Designing a minibinder against a Rhodobacterales methyltransferase domain protein

The target is a methyltransferase domain protein from Rhodobacterales, and the sequence shown may be one domain of a longer chain.

Target sequence: MQLEIDIAAEAEEDRIASLDLTCFDRGDLVNLILQRSEVMFDRPKSGRVIKAWQEGEDAPIQAVVDEMGETIARRAAGVIHAEYKAIKGLLQDLNLKRLADIGCGYGFFDLFAAQDLGCQVLLIDIEENTHRHFGFNLEGAAYSSLSRAKRLLVSNGIKSSMIETLNPSKKPVEASKPVDLTVSFLSCGFHYPVDPYLPFLDKVLRPGGAAIFDLRRSTSAAQAQKLEEFGALSDMAAPPKARRVLLRKATA

The site combines helices and loops. One helical stretch of the target presents K51, W53, Q54, E55 and D58, with N31 and L34 nearby. A ring-rich loop runs from F190 to P193, a mostly polar loop runs from I126 to R132, and R216 and K241 offer positive charges.

The binder has 63 residues in three helices, and starts as: MTEEEKDKAFFRRLIEKYLAEIKAKDPERYEELKKRHDEMKPFLSSAEELSHEAIFLRQQALQ

Its helix 1 lies against target K51, Q54 and E55, helix 2 meets the ring-rich loop, and helix 3 spans the site from target K241 to the polar loop. All structures and effects here come from computer prediction, with no laboratory measurement. Each trial mutates the template, the best design so far, and is compared with it.

1. Y18L with E48T ranks far worse than the starting design. In the template, Y18 on helix 1 hydrogen bonds to the backbone of target Q54, and E48 on helix 3 forms a salt bridge with target K241. Leucine lacks the hydroxyl and threonine lacks the charge, so either loss could matter. The variant cannot be placed reliably on the target, and the template stays.

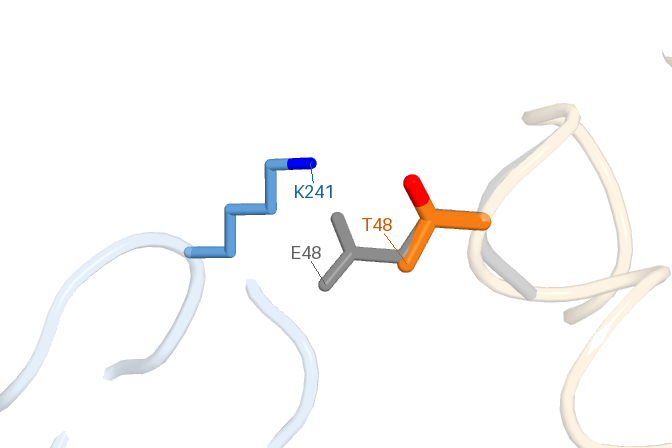
E48T beside target K241, with the variant laid onto the template's pose; the old side chain is gray, the new one orange and the target's residues blue. Here and below, any dashes link polar atoms that lie close in one sampled model; only those that persist from model to model count as bonds in the text.

2. F10R with E49D is predicted to bind far better. On helix 1, F10 rests against target K51 and E55. Arginine keeps the K51 contact and adds a salt bridge to E55, which may outweigh having two positive charges close together. On helix 3, the shorter D49 keeps the salt bridge to target R216 while giving up glutamate's packing against it. The credit cannot be divided, and both mutations enter the template.

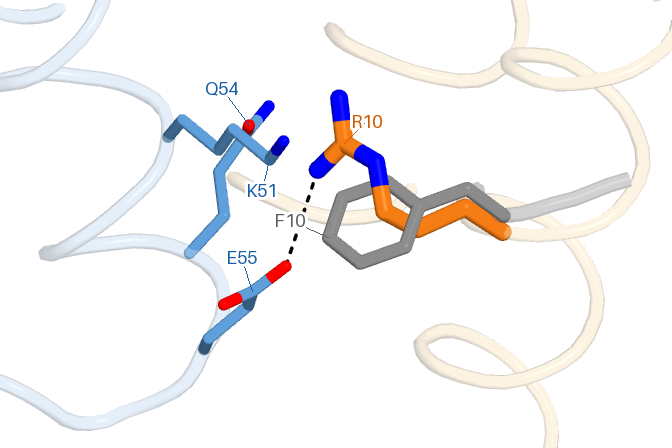
F10R with target K51, Q54 and E55.

3. The predicted effect of K41F with Q60A is negative. Position 41 on helix 2 has no lasting target contact with either side chain. On helix 3, Q60 only grazes target E127, and alanine grazes target E128. Binder R29 and Q63 even gain contacts with E128, so the contacts do not explain the decline. Neither mutation is kept.

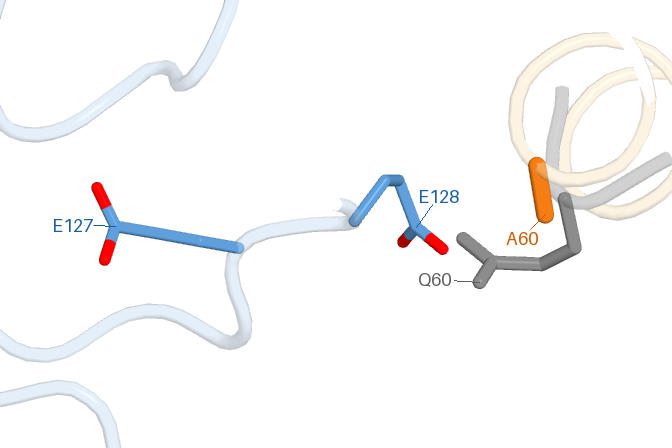
Q60A with target E127 and E128.

4. Y18L with L62T ranks far worse and is discarded. The template's Y18 hydrogen bonds to the backbone of target Q54 and G56, whereas L62, at the end of helix 3, merely brushes target W53 and R132. No dependable binding mode emerges. Y18L has now fared badly with different partners, which suggests that a purely hydrophobic side chain cannot replace this tyrosine.

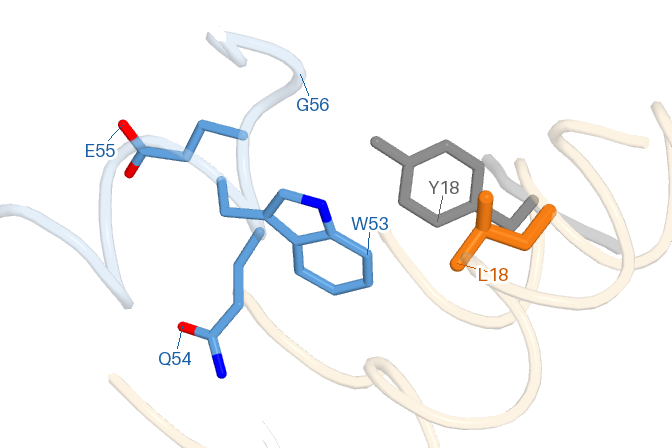
Y18L with target W53, Q54, E55 and G56.

5. Y18A with E48D has a large negative predicted effect. Alanine loses the tyrosine's hydrogen bonds to target Q54 and G56 and makes no stable contact of its own. D48 preserves the salt bridge to target K241, and binder Q59 gains a contact with target L34. The missing tyrosine is therefore the likelier cause. The template is unchanged.

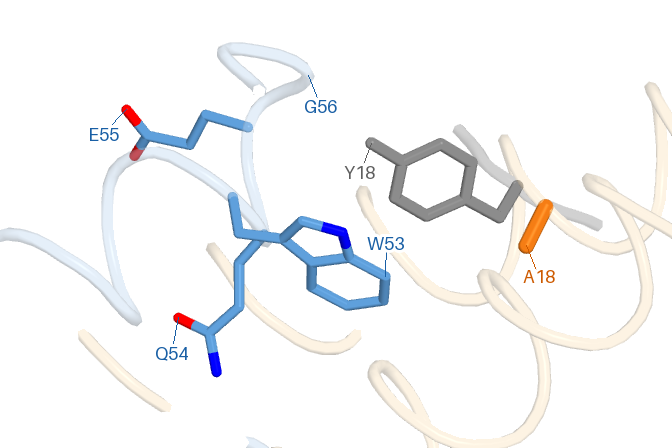
Y18A with target W53, Q54, E55 and G56.

6. With D49E and R58N, the design is predicted to bind far worse. Binder R58 on helix 3 hydrogen bonds to the backbone of target W53, lies against W53 and G56, and pairs with the charge of target D58. Asparagine is short and neutral, and unlikely to do all this. Glutamate at 49 reaches target R216 in the starting design, but it undoes part of trial 2 and may share the blame. The variant's placement is uncertain, and it is dropped.

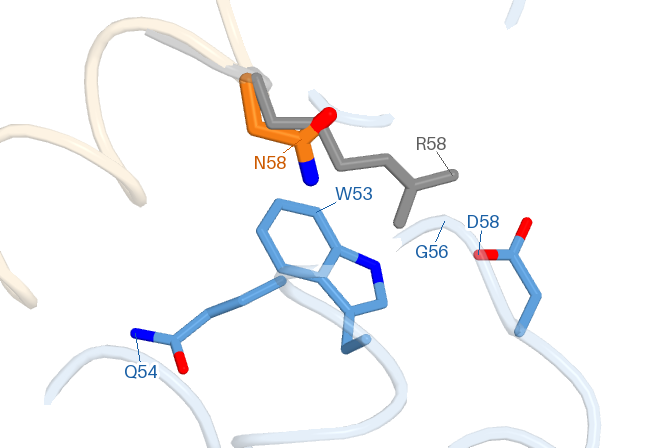
R58N laid onto the template's pose, with target W53, Q54, G56 and D58.

7. F43E with H52S ranks far worse. F43 on helix 2 nestles among target H191, Y192, P193, T219 and Q223. Glutamate retains only T219 and adds a backbone hydrogen bond to target S218, so a charge seems a poor substitute for a ring here. On helix 3, serine loses the contact of H52 with target H191. Binder I55 and Q59 also let go of target L34 and N31, respectively. The template stands.

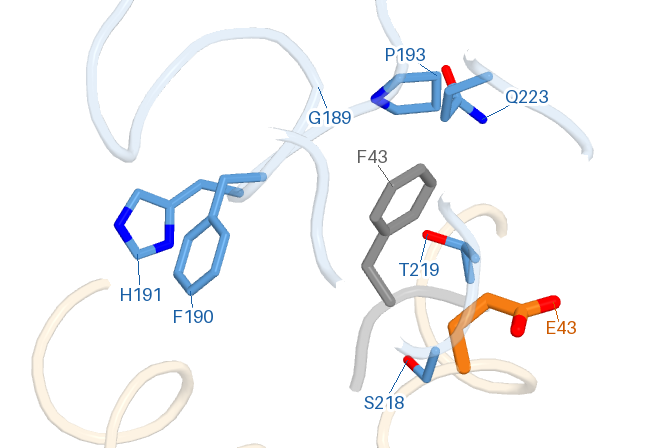
F43E with target F190, H191, P193, S218, T219 and Q223.

8. M40T with E48D ranks better. On helix 2, M40 touches target H191 and Y192, while the smaller threonine touches only Y192. D48 holds the salt bridge to target K241 without glutamate's packing. Binder H52 gains a hydrogen bond to target H191, and binder Q60 and Q63 gain hydrogen bonds to the backbone of target E127. The shorter side chains may let helix 3 settle more snugly, though neither is tested alone. Both join the template.

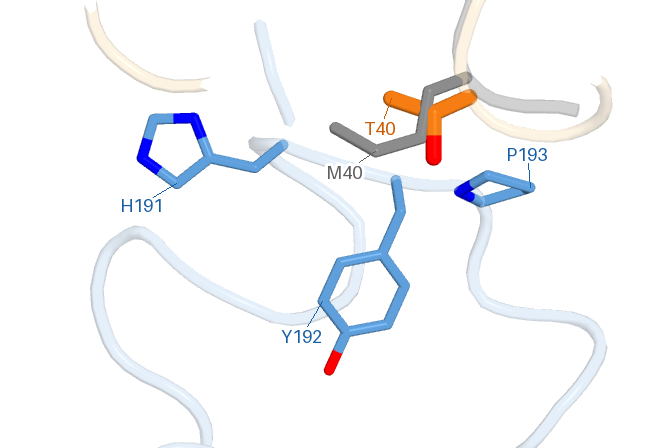
M40T with target H191, Y192 and P193.

9. K41F with D48E is predicted to bind worse. Position 41 again makes no persistent contact, and either acid at 48 pairs with target K241. The losses lie elsewhere: binder S45 and Q60 lose hydrogen bonds to target R216 and E127, and binder Q59 leaves target E128. The longer acid may shift helix 3, but K41F also appears in the decline of trial 3. Both are left behind.

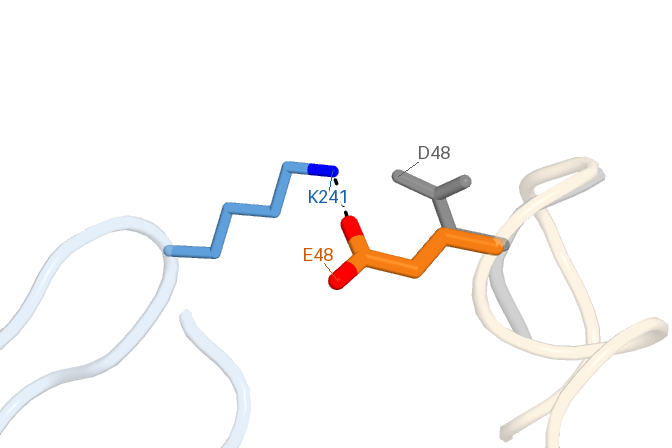
D48E with target K241.

10. For T40M with H52S, the predicted effect is negative. Methionine regains contact with target H191, but serine loses both the hydrogen bond and the packing that H52 makes with that residue. Binder S45, F56 and Q59 also lose their contacts with target R216, I126 and E128, respectively. Touching H191 from position 40 apparently does not make up for these losses, and the template is retained.

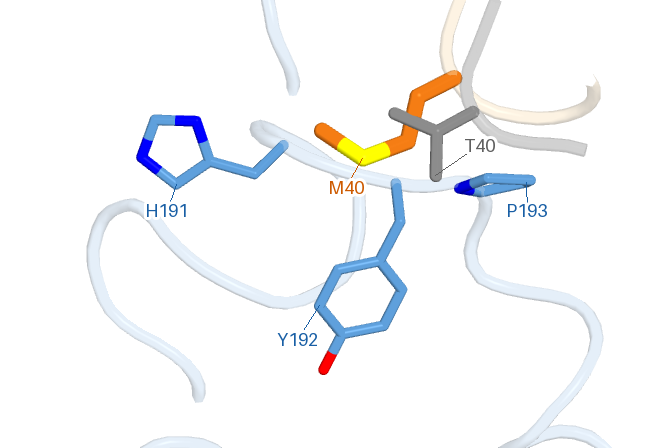
T40M with target H191, Y192 and P193.

11. T40M with S51N ranks far worse and is not kept. S51 on helix 3 hydrogen bonds to target Q54 through both backbone and side chain, while T40 rests on target Y192. The variant has no trustworthy pose from which to read new contacts. Since the T40M variant in trial 10 suffers less, S51N is the stronger suspect, perhaps because asparagine crowds a spot that fits serine.

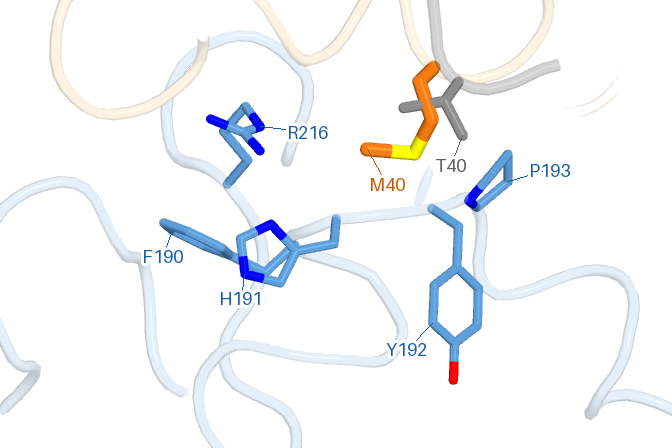
T40M with target F190, H191, Y192, P193 and R216.

12. Y18I with S46Q is predicted to bind far worse. In the loop before helix 3, S46 hardly reaches target R216, and glutamine gains a hydrogen bond to target K241. Isoleucine, however, loses the bond from Y18 to the backbone of target Q54. Binder F11 and L14 lose contacts with target Q54 and E55, respectively, and binder R58 moves its hydrogen bond from the backbone of target W53 to that of Q54. This suggests that Y18 holds helix 1 in place. The template stays.

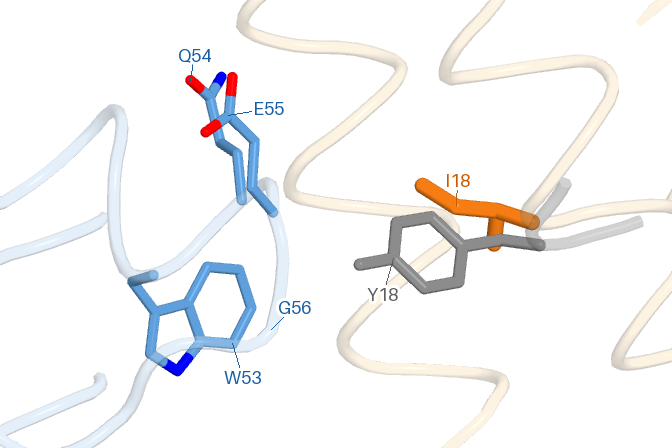
Y18I with target W53, Q54, E55 and G56.

13. The predicted effect of F11Y with R58A is strongly negative. F11 on helix 1 leans on target Q54, and tyrosine preserves its ring while adding a hydroxyl. Alanine at 58 removes the side chain that engages target W53, G56 and D58. That more drastic change is the probable cause, although the modelled complex is too uncertain to confirm it. Neither mutation goes forward.

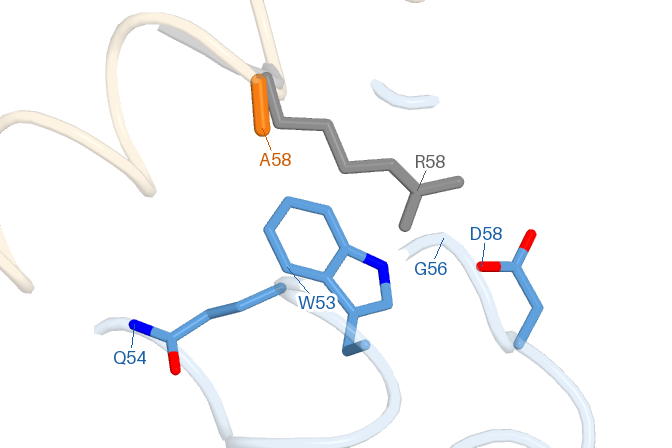
R58A laid onto the template's pose, with target W53, Q54, G56 and D58.

14. T40M with Q60A ranks worse. Alanine cannot make the hydrogen bond from Q60 to the backbone of target E127. Methionine again touches target H191, and binder H52 loses its hydrogen bond to that residue, reversing the pattern of trial 8. M40 may thus interfere with the pairing of the two histidines. Binder S45 and Q59 lose contacts too, and the variant is set aside.

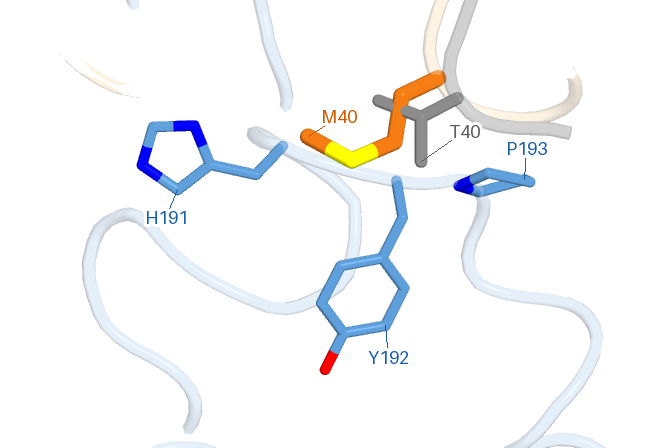
T40M with target H191, Y192 and P193.

15. R10Y with R58Y is predicted to bind far worse. In the template, R10 lies against target K51, and R58 forms the salt bridge to target D58. Tyrosine would relieve the charge repulsion at the first position but forfeit the charge pair at the second. No reliable pose is found, as with asparagine and alanine at 58, so bulk probably cannot stand in for arginine. The template keeps both arginines.

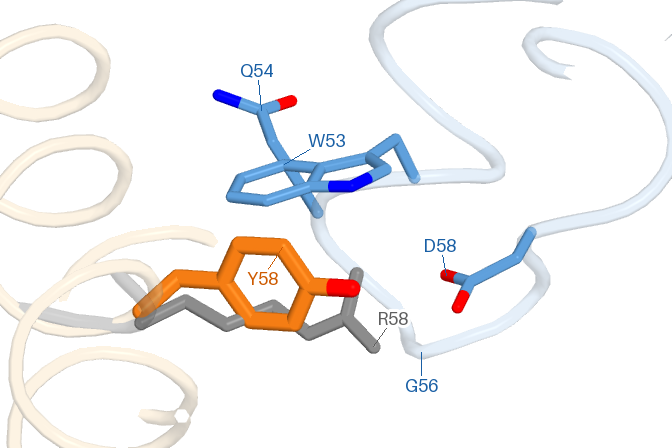
R58Y laid onto the template's pose, with target W53, Q54, G56 and D58.

16. K17N with F43I has a negative predicted effect. K17 on helix 1 only skims target E55, so asparagine has little contact to lose. Isoleucine at 43 keeps target Y192, P193 and T219 but loses F190, H191, R216 and Q223, while other contacts shift in both directions. A branched hydrophobic side chain seems to fill only part of the space that the ring covers. The pair is dropped.

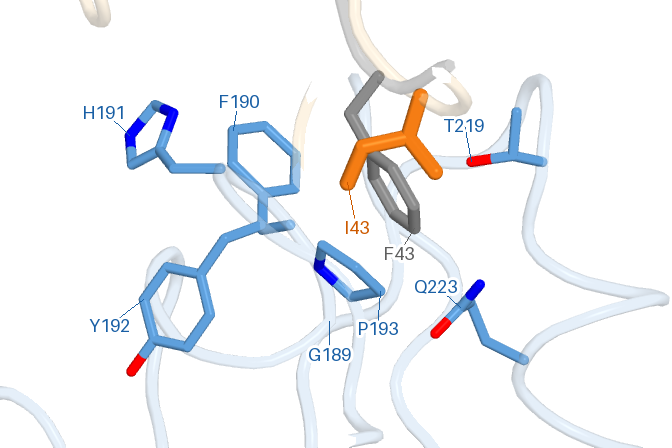
F43I with target F190, H191, Y192, P193, T219 and Q223.

17. D48E with H52Q ranks worse. E48 maintains the salt bridge to target K241. Q52 still lies against target H191 but lacks histidine's hydrogen bond, and binder L62 loses contact with target T130. The missing bond is a plausible cause, though D48E also accompanies the decline in trial 9. The template does not change.

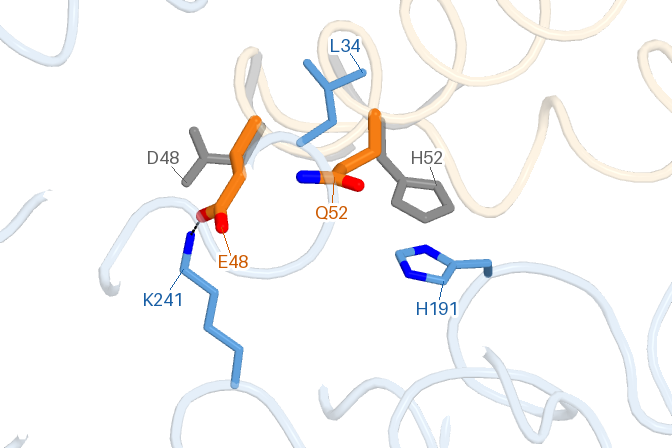
H52Q and D48E with target L34, H191 and K241.

18. With H52T and Q59H, predicted binding is far worse. Both lie on helix 3, where H52 engages target H191, and Q59 hydrogen bonds to target N31 while touching target W53 and E128. Threonine may be too short for the first role, and histidine too rigid for the second. The variant cannot be positioned with confidence, so the cause remains open, and neither mutation is adopted.

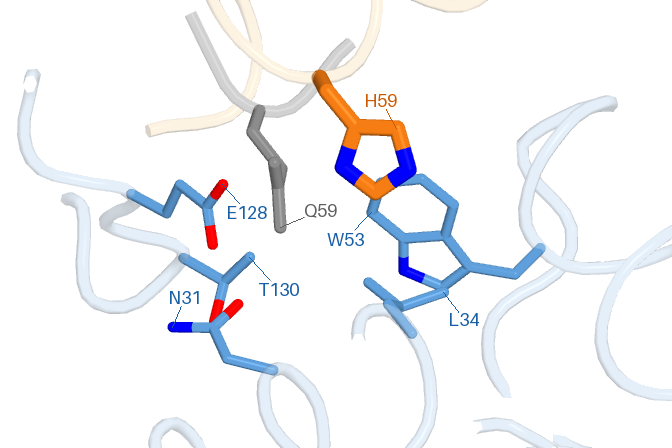
Q59H laid onto the template's pose, with target N31, L34, W53, E128 and T130.

The best design overall is the template from trial 8. It carries F10R, M40T, E48D and E49D, has a confidently modelled interface, and is predicted to bind far better than the start.

Final sequence: MTEEEKDKARFRRLIEKYLAEIKAKDPERYEELKKRHDETKPFLSSADDLSHEAIFLRQQALQ

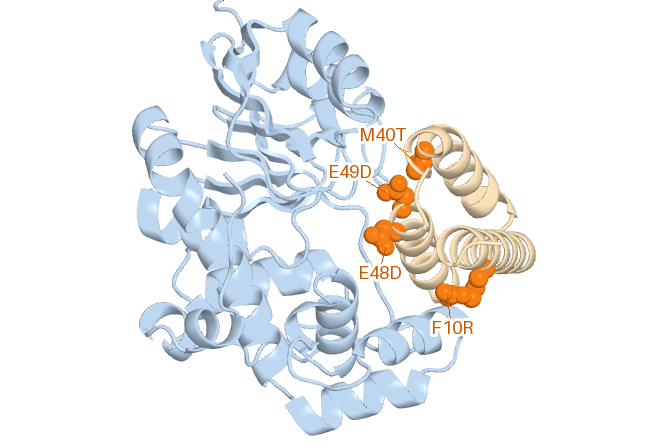
The final complex, with the target pale blue, the binder pale orange and the side chains that differ from the start as orange spheres.

Because mutations come in pairs, the preferences of single positions are inferences. The predictions favor a binder that grips the target's W53 to D58 stretch with precise polar contacts: tyrosine at 18 for the backbone of Q54, a small serine at 51 for the same residue, and arginine at 58 for the W53 backbone and the charge of target D58. At the ring-rich loop, they favor phenylalanine at binder position 43, histidine at 52 to pair with target H191, and a compact threonine at 40. Glutamines at 59 and 60 supply hydrogen bonds to target N31 and E127.

Among the charged positions, the favored combination is arginine at 10 near target E55, with short aspartates at 48 and 49 facing target K241 and R216. The predictions argue most consistently against replacing binder Y18, H52 or R58. They also disfavor variants that remove the ring at 43, enlarge 51, restore methionine at 40, or put phenylalanine at 41, where it finds no lasting partner on the target.